The target was a thiol-disulfide oxidoreductase DCC family protein from Spirulina.

Target sequence: MANPRYHVIYDGNCNLCVTFTQLLEQFDRGHLFDYTPMQDEATLAQWGIACQSGALGMILLDAQNPNHKWQGSAAAEEIARLLPLGDLFVQMYRNIPGMKPMGDRIYDQVRDNRYAWFGERESTYYSERRST

Starting minibinder sequence: MSPKQFFIKPALKILGKIAAQINPELGEEIAEILAENDEDLEEAIEKMIERTQSDKYKGIRKILEILLEELREEEEEEDD

Nothing was measured at the bench; all structures and effects on binding are computed predictions.

## Candidate 1: Ile22Tyr

Ile22Tyr, in the binder's first helix, scored level with the starting design. Isoleucine had only grazed target Phe118, whereas tyrosine packed against it. The closer aromatic contact brought no evident benefit, and the start remained the running best.

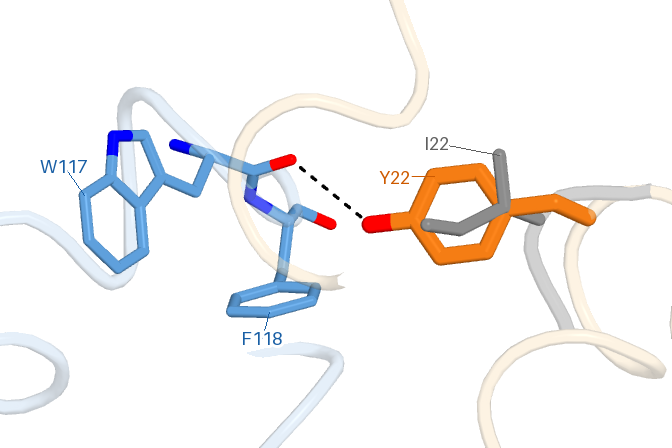
Ile22Tyr near target Trp117 and Phe118, with the old side chain gray, the new one orange and target residues blue. Only one of the repeated predictions is pictured each time, with dashes for its possible hydrogen bonds; the text goes by what most predictions agree on, which may be fewer bonds.

## Candidate 2: Gln21Tyr

The neighboring mutation, Gln21Tyr, left the ranking essentially unchanged. Glutamine had rested on target Thr19, while tyrosine lay against Trp117 and Phe118. Binder Ile18 and Ile22 also gained Trp117, but Ile18 lost Leu16 and binder Lys62 lost Trp117, so gains and losses may have cancelled. Tyrosine was not kept.

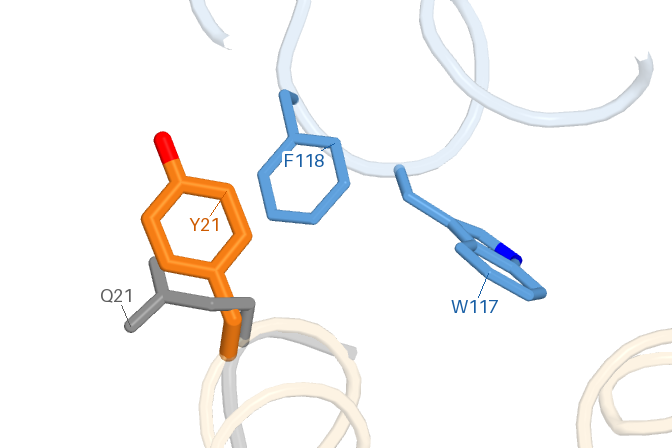
Gln21Tyr beside target Trp117 and Phe118, with the old binder laid onto the new pose.

## Candidate 3: Gly59Pro

Gly59Pro, in the fourth helix, ranked lower than the running best and was dropped. Glycine had sat just within reach of target Trp117 and Phe118, but the variant could not be placed reliably. Proline adds bulk and constrains the backbone, either of which could disturb a close approach to those rings.

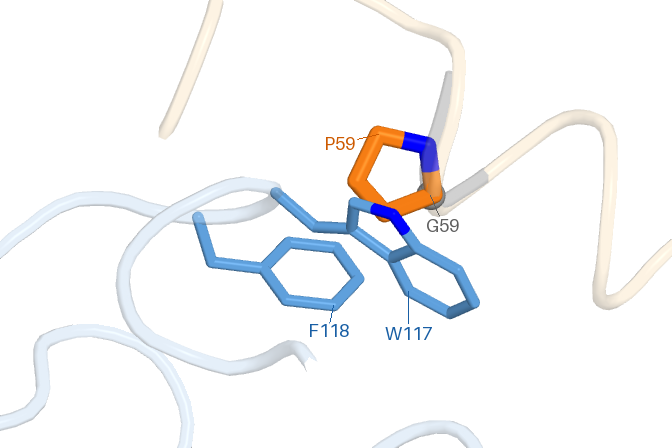
Gly59Pro near target Trp117 and Phe118, with the variant laid onto the earlier pose.

## Candidate 4: Glu69Asp

Glu69Asp made no appreciable difference to predicted affinity. Glutamate had formed a salt bridge with target Arg105, which the shorter aspartate hardly reached. That bridge therefore seemed dispensable, at least with the negative charge preserved, though Glu69 stayed.

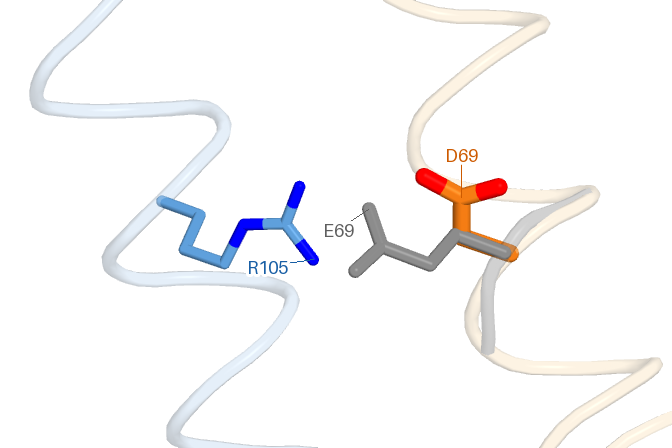
Glu69Asp beside target Arg105.

## Candidate 5: Ile63Met and Glu70Lys

Together, Ile63Met and Glu70Lys scored far below the running best. Binder Ile63 had packed against target Ile106, and Glu70 along Gly98, Met99 and Met102. With no dependable pose for the variant, the loss could not be divided between the more flexible side chain and the charge reversal. Both were discarded.

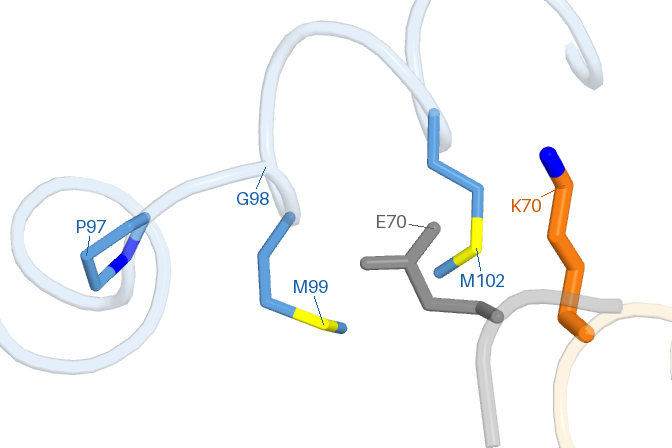
Glu70Lys near target Pro97, Gly98, Met99 and Met102.

## Candidate 6: Glu70Lys

Alone, Glu70Lys was predicted to destabilize the complex and was rejected. The pose was again uncertain, but putting a positive charge where glutamate had lain against target Met102, a turn from Arg105, plausibly introduced repulsion. The loss was smaller than for the pair, suggesting that Ile63Met had added a cost.

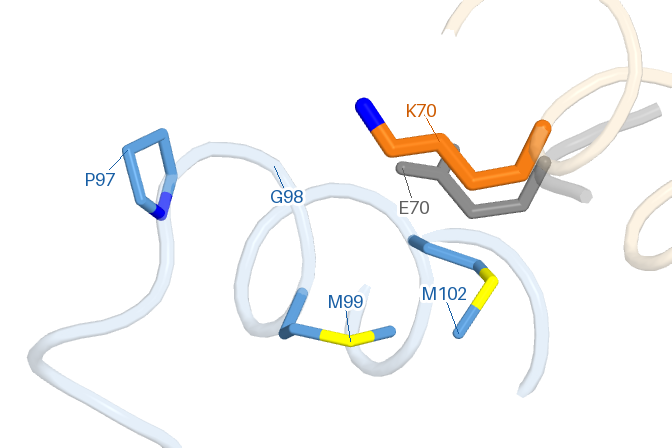
Glu70Lys beside target Pro97, Gly98, Met99 and Met102.

## Candidate 7: Gly59Leu and Glu69Asn

Gly59Leu with Glu69Asn was expected to reduce affinity sharply, and neither was kept. No reliable pose emerged. Leucine may have crowded target Trp117 and Phe118, while asparagine removed the charge that had paired with Arg105; their effects could not be separated.

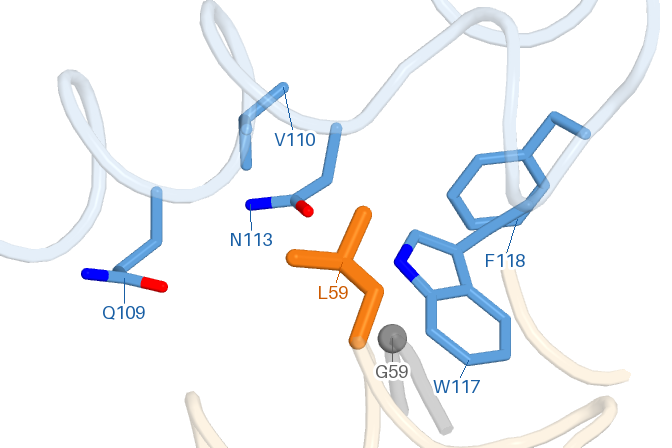
Gly59Leu among target Gln109, Val110, Asn113, Trp117 and Phe118.

## Candidate 8: Lys4Glu

Lys4Glu, near the start of the first helix, scored above the running best and replaced it. Lysine had packed against target Met99, yet glutamate made no consistent contact, so the local contacts did not explain the gain. One possibility is that a negative charge better suited the helix's amino-terminal end.

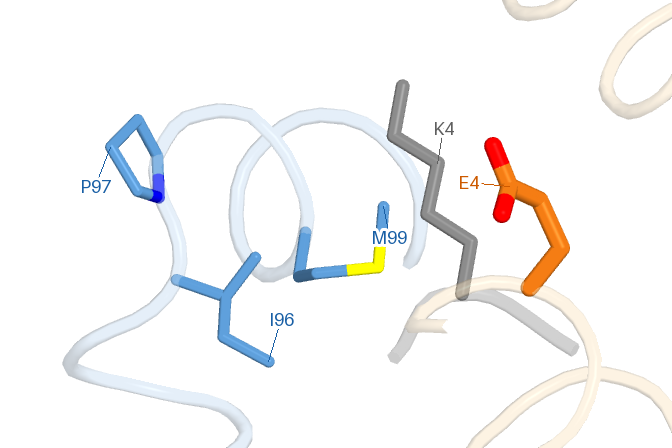
Lys4Glu near target Ile96, Pro97 and Met99.

## Candidate 9: Gly59Leu and Ile63Leu

The combination of Gly59Leu and Ile63Leu ranked much lower and was dropped. In the running best, binder Gly59 made a backbone-to-backbone hydrogen bond with target Trp117, and Ile63 packed against Val110 and Phe118. The variant's placement was uncertain. Every candidate replacing Gly59 had lost ground, consistent with a tight backbone approach, although reshaping residue 63 could also have contributed.

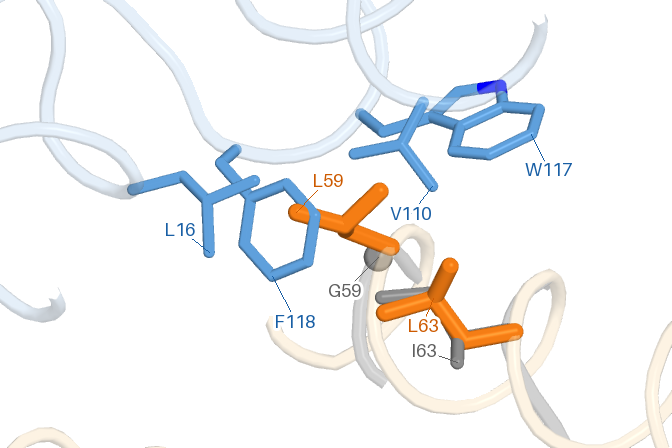
Gly59Leu and Ile63Leu near target Leu16, Val110, Trp117 and Phe118, with the variant laid onto the earlier pose.

## Candidate 10: Gln21Ser and Glu74Gln

Gln21Ser and Glu74Gln were jointly expected neither to help nor to hurt, and were left behind. Serine largely gave up glutamine's contact with target Thr19, while residue 74 stayed at the fringe of Met99 and Met102. Binder Glu4 picked up Met99. Neither original side chain appeared essential.

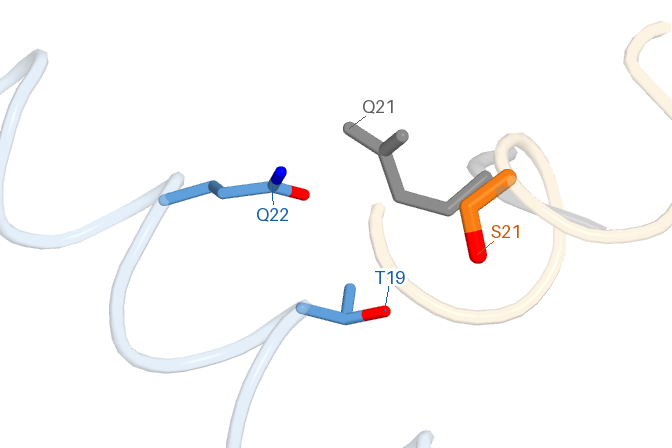
Gln21Ser near target Thr19 and Gln22.

## Candidate 11: Ile66Lys and Leu67Gln

Ile66Lys plus Leu67Gln was predicted to destabilize the complex severely. Binder Ile66 had packed against target Ile106, Gln109 and Trp117, with Leu67 brushing Ile106. The variant had no trustworthy pose, but making both residues polar probably spoiled the hydrophobic cover over Ile106, and lysine may have been repelled by Arg105. Neither was retained.

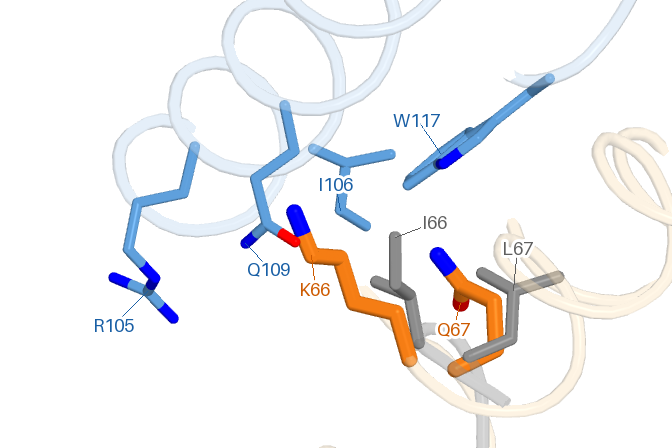
Ile66Lys and Leu67Gln near target Arg105, Ile106, Gln109 and Trp117, with the variant laid onto the earlier pose.

## Candidate 12: Gln21Arg and Glu43Lys

Gln21Arg and Glu43Lys together were expected to enhance affinity, giving a new running best. Arginine kept the contact with target Thr19, extended along Gln22 and Leu23, and hydrogen-bonded to Gln22. Residue 43, in the binder's third helix, had no lasting target contact in either form. Arginine's reach and polar tip offered the more direct explanation, but the mutations were not tested separately.

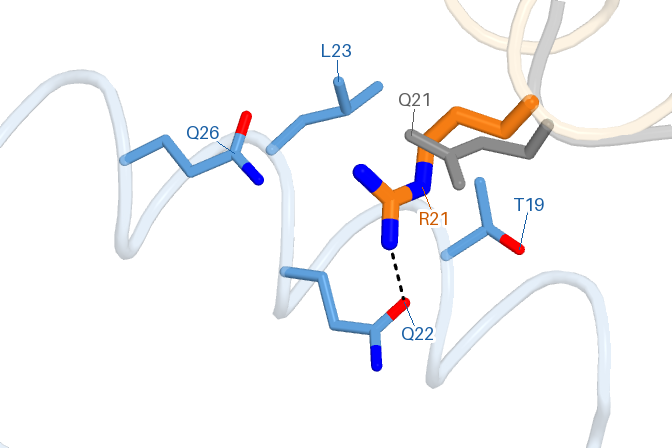
Gln21Arg beside target Thr19, Gln22, Leu23 and Gln26.

## Candidate 13: Arg21Thr and Ile66Tyr

Arg21Thr with Ile66Tyr scored far below the running best and was discarded. Threonine retained only target Thr19, losing Leu23 and the hydrogen bond to Gln22. Tyrosine kept Ile106 and Gln109 but lost Trp117. The whole pose shifted, with binder Phe6 leaving Tyr93 and Ile96, so either the shortened side chain or the bulky ring could have unsettled the fit.

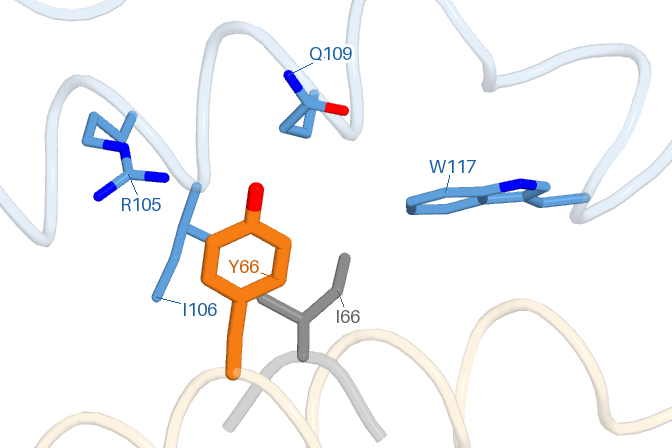
Ile66Tyr near target Arg105, Ile106, Gln109 and Trp117.

## Candidate 14: Phe7Met

Phe7Met ranked alongside the running best, which stood. By then, binder Phe7 lay against target Tyr93, Met99, Met102, Gly103 and Ile106. Methionine preserved all but Ile106, suggesting that this hydrophobic patch did not require an aromatic ring.

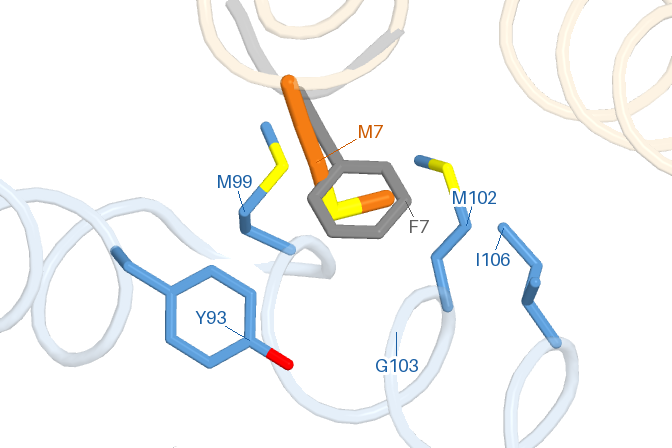
Phe7Met among target Tyr93, Met99, Met102, Gly103 and Ile106.

## Candidate 15: Phe7Val

Phe7Val ranked higher and became the running best. Valine kept target Tyr93 and Met99 but exchanged Met102, Gly103 and Ile106 for Phe89 and Met92. Binder Glu4 and Ile8 gained Met99, while Phe6 lost Phe89, Tyr93 and Ile96. The compact side chain may have let the helix settle more favorably than either phenylalanine or methionine allowed.

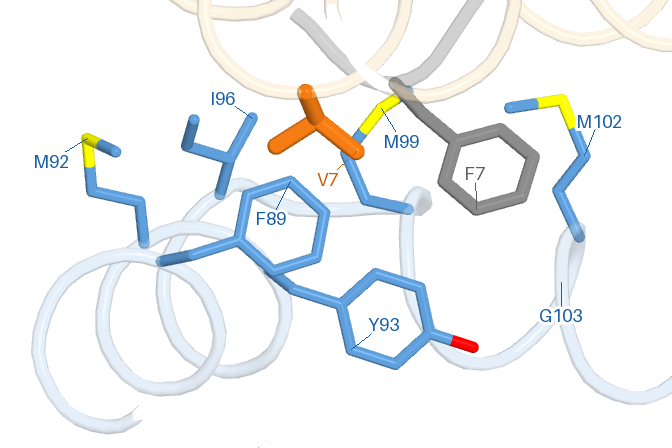
Phe7Val among target Phe89, Met92, Tyr93, Ile96, Met99, Met102 and Gly103.

## Candidate 16: Lys17Leu and Leu67Met

Lys17Leu and Leu67Met were predicted to stabilize the complex, and both were carried forward. Leucine kept lysine's contact with target Leu23, offering it a wholly nonpolar partner. Methionine held Met102 but released Ile106. Elsewhere, binder Ile8 gained Met102, Lys58 gained Trp117, and Ile66 traded Trp117 for Arg105. Better hydrophobic matching was plausible, though neither mutation could be credited alone.

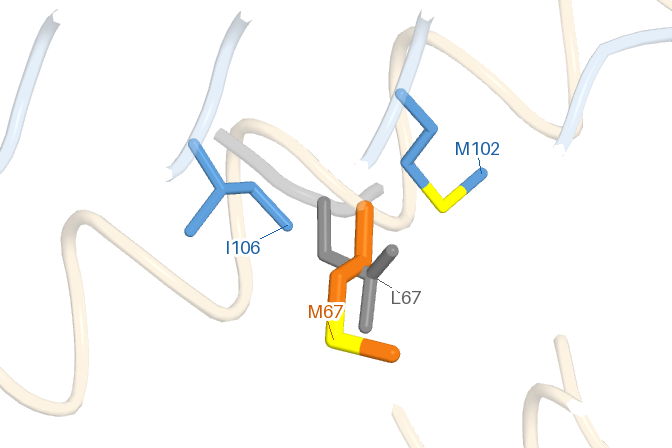
Leu67Met beside target Met102 and Ile106.

## Candidate 17: Ile66Phe

Ile66Phe was expected to hurt binding and was not adopted. The ring met the same target residues as isoleucine, Arg105, Ile106 and Gln109, but farther away binder Val7 lost Phe89 and Met92 while gaining Met102. The extra bulk may have tilted the binder, in keeping with the earlier candidate carrying tyrosine here.

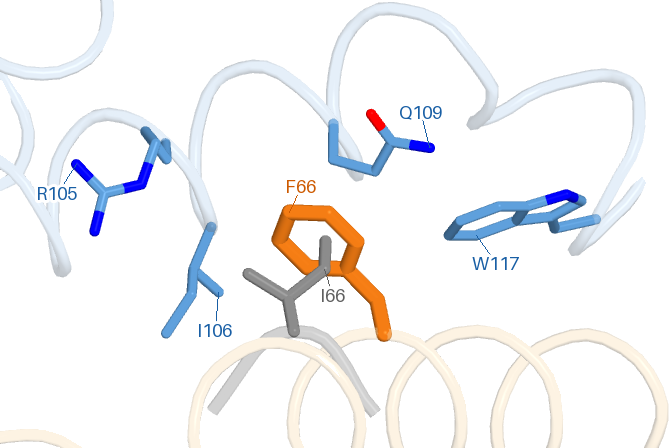
Ile66Phe near target Arg105, Ile106, Gln109 and Trp117.

## Candidate 18: Glu4Phe

Glu4Phe scored below the running best, so glutamate stayed. Phenylalanine added target Ile96 to the existing Met99 contact, while binder Ile63 lost Phe118. Since glutamate had outranked both lysine and phenylalanine, its charge may have mattered more than local packing.

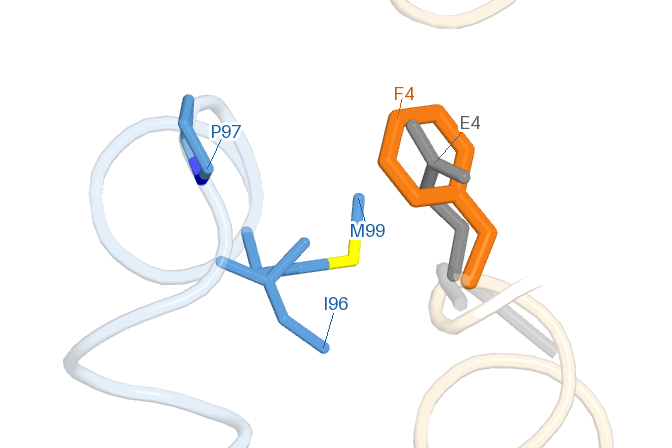
Glu4Phe beside target Ile96, Pro97 and Met99.

## Candidate 19: Leu71Val and Glu76Ala

With Leu71Val and Glu76Ala, the ranking held about steady, and the running best was unchanged. Valine lost leucine's contact with target Met102, and residue 76 remained out of steady contact. Binder Glu70 gained Gly98 and Met99 as Ile63 lost Phe118. This end of the helix seemed fairly tolerant.

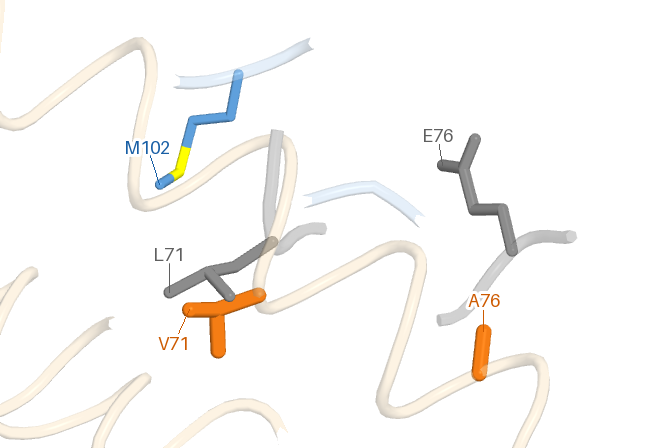
Leu71Val and Glu76Ala, with target Met102.

## What the target wants

The overall best was candidate 16, carrying Lys4Glu, Phe7Val, Lys17Leu, Gln21Arg, Glu43Lys and Leu67Met. It ranked far above the start, with a confidently predicted interface.

Final sequence: MSPEQFVIKPALKILGLIAARINPELGEEIAEILAENDEDLEKAIEKMIERTQSDKYKGIRKILEIMLEELREEEEEEDD

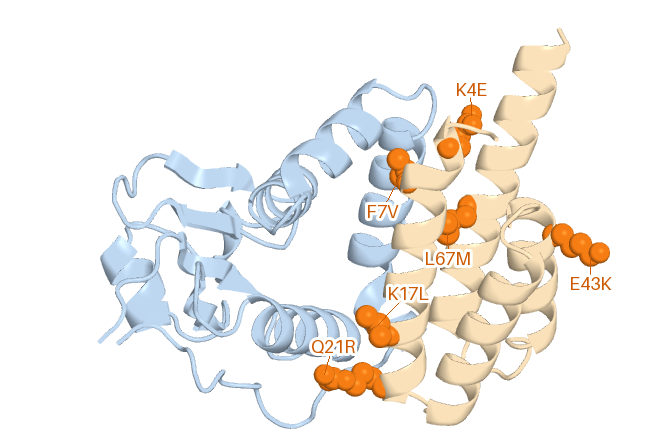
The final complex, with the target pale blue, the binder pale orange and side chains that differ from the start as orange spheres.

The predictions favored a largely hydrophobic face built from the first and fourth helices. On the first, they favored compact valine at binder position 7 against target Phe89, Met92, Tyr93 and Met99, and glutamate at 4. Leucine at 17 against Leu23 and arginine at 21 bonding to Gln22 were also favored, though each arrived with a second mutation.

On the fourth helix, they favored glycine at binder position 59 near target Trp117, isoleucines at 63 and 66 over Ile106, and a nonpolar residue such as methionine at 67 against Met102. Acidic residues suited 69 and 70, both of which ended in salt bridges with Arg105.

The predictions argued against replacing binder Gly59, placing lysine at 70, making 66 and 67 polar together, or putting aromatic rings at 4 or 66. Added contact alone was a poor guide, as larger rings at 4 and 22 reached more of the target without improving predicted affinity.